Designing a nanobody against an Aha1-like domain protein from Rothia

The target is an Activator of Hsp90 ATPase homologue 1/2-like C-terminal domain-containing protein from Rothia.

Target sequence: MSVTKVPDEELLVFDHEIAADPKRVFTAYLDPSQLHRWYGPAGWRAQTDDLVVESVVGGIQRVRMVNDFDPGATCVLQSRFLAIEPYHELEYAEQLPNHLGEPSDILVYSRFRFHPETVITPEGVGEGTRITVEIGPMPPNVHEEIRTSWRSTFARLDALLTEHDDPEQEDASPEQTDDGPGQASDPR

Starting nanobody, numbered sequentially along the chain: QVQLQESGGGLVQAGGSLRLSCAASGSRFIYMDAGWYRQAPGKEREFVAGIDADGYTEYADSVKGRFTISRDNAKNTVYLQMNSLKPEDTAVYYCAVNFFSMYFTSLDDENKYDYWGQGTQVTVSS

All structures and outcomes here are computed rather than measured, with effects on binding inferred from how well each modelled complex fits together.

Round 1 combines D52E in the nanobody's CDR2 with Y103D in CDR3, and the pair ranks far worse than the starting design. Originally, the nanobody's Asp52 only grazes target His99, while its Tyr103 rests against target Pro41, Trp44 and Cys75. The variant cannot be placed on the target with confidence. Trading an aromatic ring for a carboxylate beside that largely nonpolar patch is a plausible cause, since a charge is costly to take out of water. The longer Glu52 could also contribute, and the two effects cannot be separated. Neither mutation is kept.

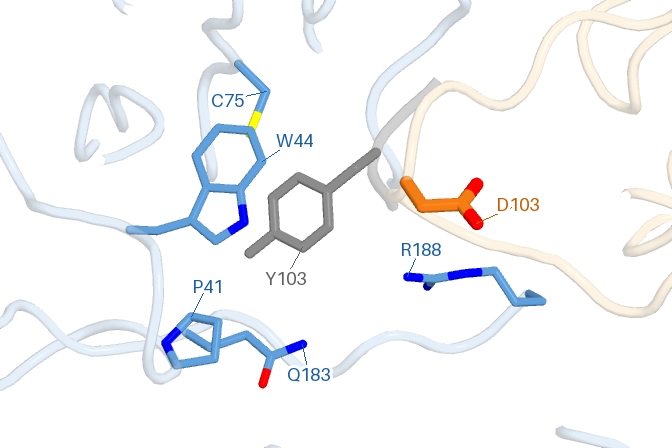
Y103D, laid onto the earlier pose near target Pro41, Trp44 and Cys75, with the old side chain in gray, the new one in orange and the target's residues in blue. The close-ups each come from a single predicted structure, whose polar contacts are dashed; the discussion ignores those that don't recur across predictions.

Round 2 makes F100P in CDR3, and the result is a large predicted loss. The nanobody's Phe100 lies against target Leu96, Pro97 and Arg188, whereas the proline variant has no reliable bound position. Proline removes the broad ring, restricts the backbone and takes away an amide hydrogen, so both the packing and the shape of the loop may suffer. Phe100 stays.

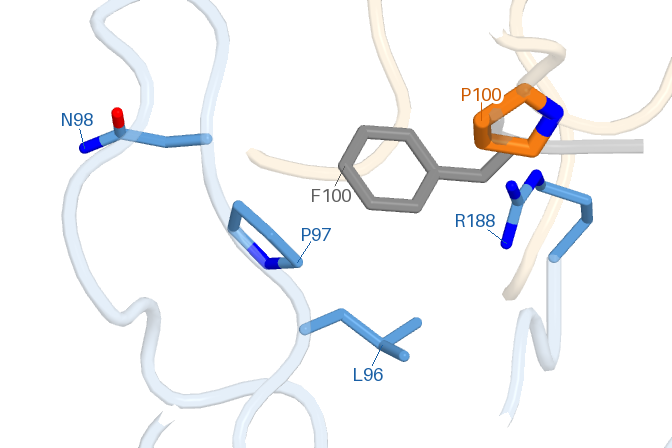
F100P, superimposed on the earlier pose beside target Leu96, Pro97 and Arg188.

In round 3, Y103M leaves the ranking about where it was. Of the three target residues that the nanobody's Tyr103 touches, Met103 retains only Trp44. Elsewhere, the nanobody's Tyr31 loses contact with target Val108. A flexible, nonpolar side chain seems to serve about as well as the ring here, which suggests that the full set of tyrosine contacts is dispensable. With no gain, the mutation is left out.

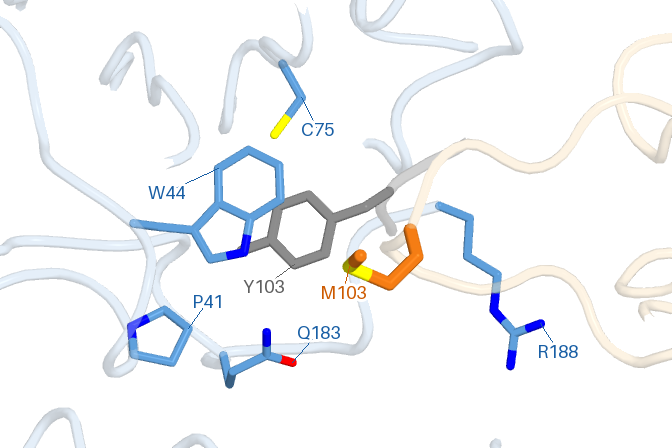
Y103M with target Pro41, Trp44 and Cys75.

Round 4 tests Y115F in CDR3, and the predicted effect is neutral. The nanobody's Tyr115 packs against target Asn141 and hydrogen bonds to it. Phe115, lacking the hydroxyl, loses that bond and only brushes the asparagine. The bond may be worth little because water can satisfy both partners about equally well. The starting design remains the best design so far.

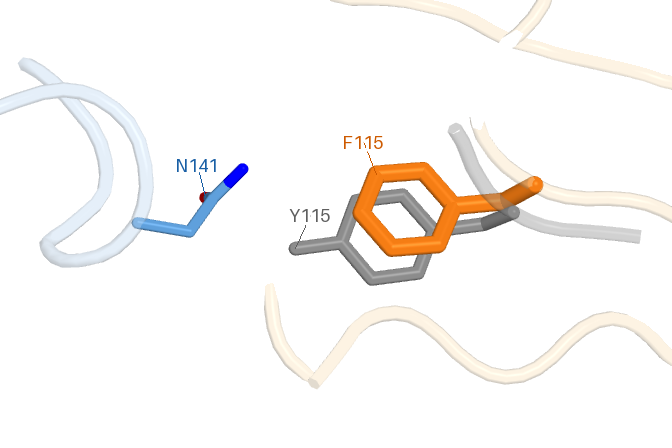
Y115F next to target Asn141.

Round 5 introduces F100I, which ranks worse. In place of a complex with the nanobody's Phe100 against target Leu96, Pro97 and Arg188, there is now only an uncertain arrangement. Isoleucine is still hydrophobic, but it is smaller and branches close to the backbone. In this setting it probably cannot cover the surface that the flat ring does. The mutation is dropped.

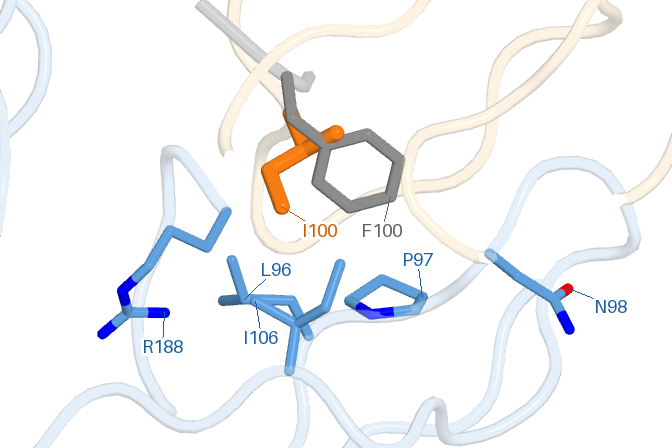
F100I with target Leu96, Pro97 and Arg188.

Round 6 pairs F100I with Y31F in CDR1, and together they rank about level with the starting design. The nanobody shifts on the target. Its Tyr31 lies against target Leu96, Ile106, Val108 and Pro137 and hydrogen bonds to the backbone of target Leu107, whereas Phe31 gives up that bond and sits against Pro137, Met138 and Pro139. Ile100 keeps only target Leu96. The nanobody's Asp52 now packs against target His99 and hydrogen bonds to its side chain and backbone, while Arg28 leaves target Pro137 and Tyr115 loses its bond to target Asn141.

Compared with round 5, adding Y31F offsets the predicted cost of F100I, perhaps by allowing a different fit. A mutation's effect can thus depend on what accompanies it. The pair is not carried forward.

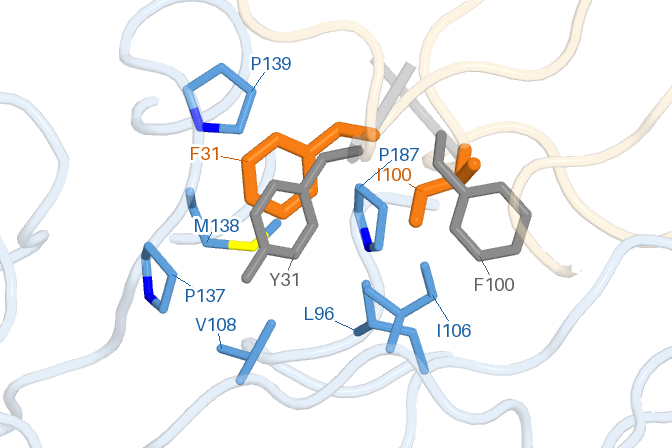
Y31F and F100I with target Leu96, Ile106, Val108, Pro137, Met138 and Pro139.

Round 7 makes Y56W in CDR2 and S101N in CDR3, a combination predicted to destabilize the complex. Beforehand, the nanobody's Tyr56 touches target His99 and its Ser101 touches target Arg188. Afterwards, no binding position is predicted with confidence. Both replacements are bulkier, so crowding is possible, but the loss cannot be assigned to either one. Both are discarded.

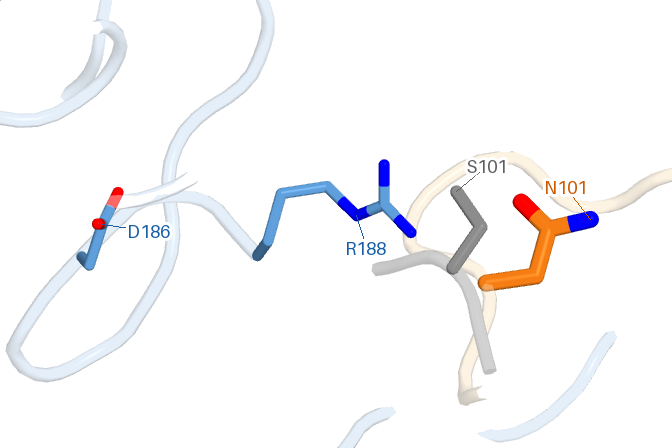
S101N near target Asp186 and Arg188.

Round 8 tries Y56N, and the design ranks better. The nanobody's Asn56 still lies against target His99, as the tyrosine did, but the binder settles into a new position. Its Asp52 now packs against His99 and hydrogen bonds to both the side chain and the backbone. A likely reading is that the smaller residue lets CDR2 fit around this target loop, giving the neighboring carboxylate access to hydrogen bond donors. Those bonds also appear in round 6 without a net gain, so they may be only part of the explanation. The Y56N variant becomes the best design so far.

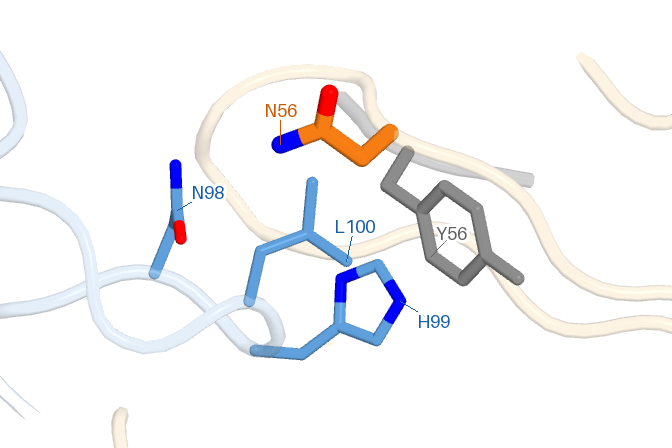
Y56N beside target Asn98, His99 and Leu100.

With S101T in round 9, there is no appreciable change in rank. In the best design so far, the nanobody's Ser101 barely reaches target Pro97, while Thr101 instead contacts Arg188. Threonine keeps the hydroxyl and adds only a methyl group. Its new partner is the last residue of a highly polar and probably mobile tail, which may be why the contact brings no benefit. Ser101 is retained.

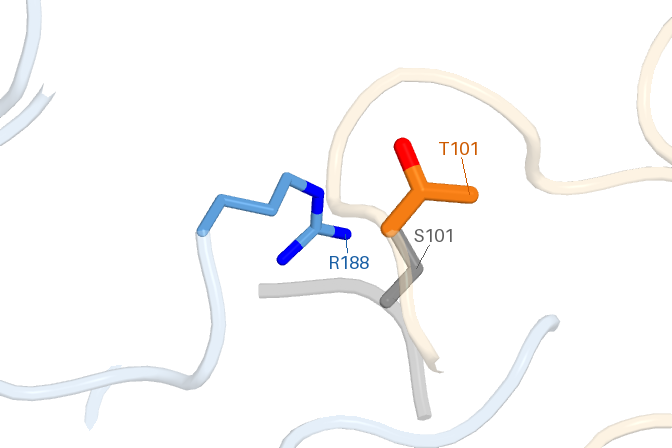
S101T with target Arg188.

Round 10 makes D54L in CDR2, and the predicted effect is strongly negative. The nanobody's Asp54 hydrogen bonds to target Asn98 and sits against both Asn98 and Ser104. With leucine, the modelled complex becomes unreliable. Leucine has a similar branched shape, but its side chain cannot hydrogen bond, and it presents a greasy surface to polar neighbors. Aspartate may also help to shape the CDR2 turn. Asp54 stays.

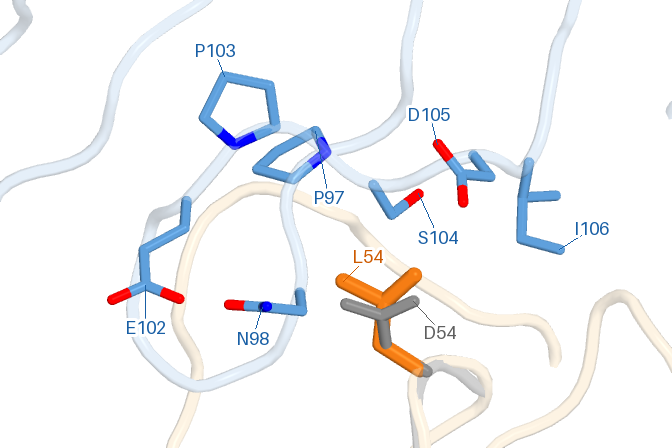
D54L, overlaid on the earlier pose near target Asn98, Ser104 and Ile106.

Round 11, Y31D, ranks far below the best design so far. The nanobody's Tyr31 covers target Leu96, Ile106 and Pro137 and hydrogen bonds to the backbone of target Leu107. The aspartate variant finds no dependable placement. A short, charged side chain is a poor match for these nonpolar residues. Since phenylalanine is tolerated in round 6, albeit in a different background, the lost ring and added charge are likelier causes than the missing hydroxyl alone. The mutation is rejected.

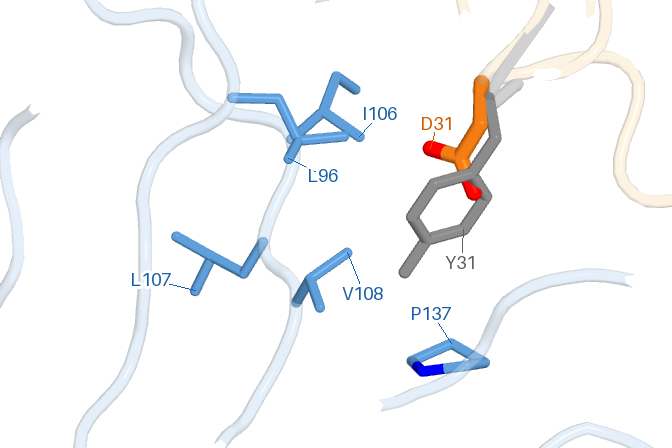
Y31D, laid onto the earlier pose among target Leu96, Ile106, Leu107 and Pro137.

Round 12 tests Y103F, which yields neither a predicted gain nor a loss. At this stage the nanobody's Tyr103 contacts target Pro41, Trp44 and Arg188. Phe103 keeps the first two and exchanges Arg188 for Cys75 and Leu77. Its surroundings are more uniformly nonpolar, yet the ranking does not respond. As with methionine in round 3, the position appears to accept different hydrophobic side chains without much preference. The design with Y56N alone still stands.

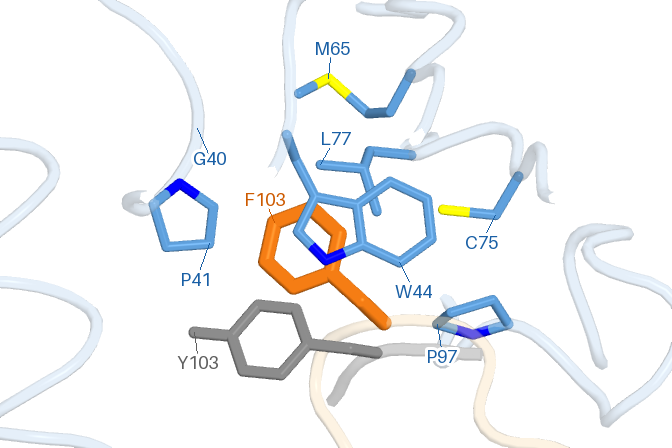
Y103F with target Pro41, Trp44, Cys75 and Leu77.

Round 13 makes F29A in CDR1, for a large predicted gain. The nanobody's Phe29 has no consistent contact with the target, but Ala29 nestles against target Met138 and Pro139 as the binder repositions. Framework residue Val2 also reaches Pro139. The nanobody's Ser27 and the backbone of its Arg28 form hydrogen bonds to target Glu10, replacing the salt bridge from Arg28, while Tyr31 leaves target Ile106 and Pro137.

The bulky ring may have been holding CDR1 away from a surface that a methyl group fits closely. Even a residue with no steady contacts can therefore influence how the whole binder sits. F29A joins Y56N in the best design so far.

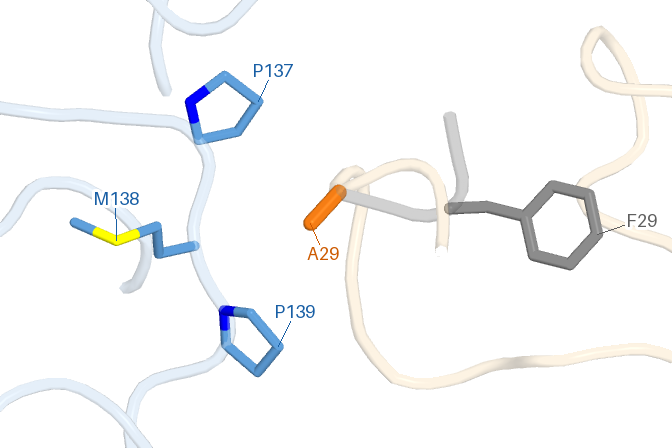
F29A beside target Pro137, Met138 and Pro139, with the old binder laid onto the new pose.

In round 14, A29S is predicted to destabilize the complex greatly. The nanobody's Ala29 touches target Met138 and Pro139, but Ser29 keeps only Pro139. Its Val2 also loses Pro139, although Ala53 gains a contact with target Ile106. Serine adds a hydroxyl in nonpolar surroundings, where it probably sheds water without finding a partner. Taken with round 13, this suggests that position 29 needs to be both small and nonpolar. Ala29 is kept.

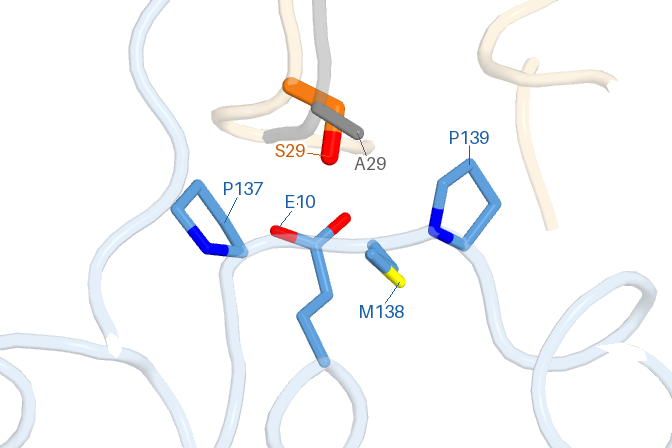
A29S with target Glu10, Pro137, Met138 and Pro139.

Round 15 combines N98I and Y103F, both in the nanobody's CDR3, and the pair ranks better. In the arrangement adopted since round 13, neither position contacts the target steadily, before or after mutation. The differences lie elsewhere: the nanobody's Ala53 gains contacts with target Asn98 and Ile106, and Ala29 loses target Pro139. An indirect effect on loop shape is possible, but the contacts do not explain the gain. Y103F is neutral in round 12, but that was before F29A moved the binder, so N98I cannot be credited alone. Both mutations are kept.

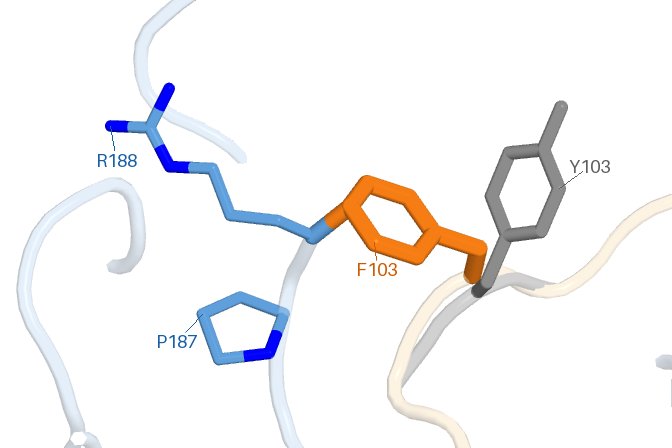
Y103F with target Pro187 and Arg188.

The best design overall carries F29A, Y56N, N98I and Y103F. It ranks far better than the start, and its interface is predicted with confidence.

Final sequence: QVQLQESGGGLVQAGGSLRLSCAASGSRAIYMDAGWYRQAPGKEREFVAGIDADGNTEYADSVKGRFTISRDNAKNTVYLQMNSLKPEDTAVYYCAVIFFSMFFTSLDDENKYDYWGQGTQVTVSS

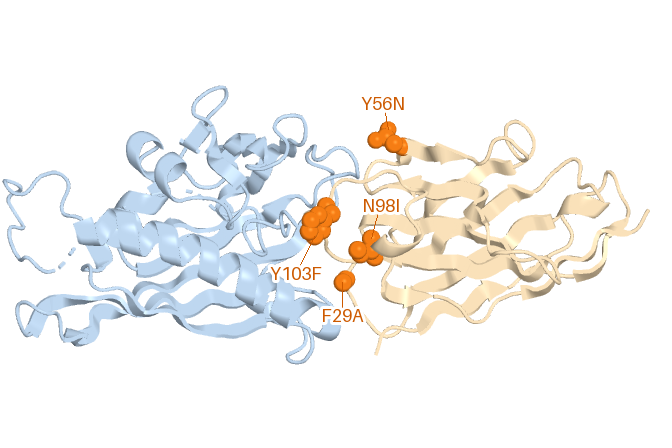
The whole final complex, with the target in pale blue, the nanobody in pale orange and the side chains that differ from the start as orange spheres.

The predictions favor a binder that brings nonpolar groups close to the target's Pro137, Met138 and Pro139. The nanobody does this with a small Ala29, supported by Val2, Arg28 and Phe99, while Ser27 and the Arg28 backbone hydrogen bond to target Glu10. In CDR3, the modelled interface rests on large hydrophobic side chains. Phe100 ends up against target Met138 and the helical residues Val142, Glu145 and Ile146, Met102 lies on target Trp44 and Leu77, and Phe104 spans target Trp44, Cys75, Pro97 and His99. Of these three positions, only 100 is tested, and only in the starting arrangement.

Around target Asn98 and His99, the predictions favor short polar side chains. The nanobody's Asp54 hydrogen bonds to Asn98 and its Asp52 to His99, with Glu58 adding a further bond to His99, and asparagine is preferred to tyrosine at position 56. Ile98 and Phe103 are favored as a pair despite making no steady contact, whereas the hydroxyl of Tyr115 seemed to matter little when tested.

The changes to avoid, on these predictions, are a bulky or polar residue at nanobody position 29, leucine at 54, proline at 100 or isoleucine there on its own, and aspartate at 31 while that position faces the target's nonpolar surface. The pairs D52E with Y103D and Y56W with S101N are also disfavored.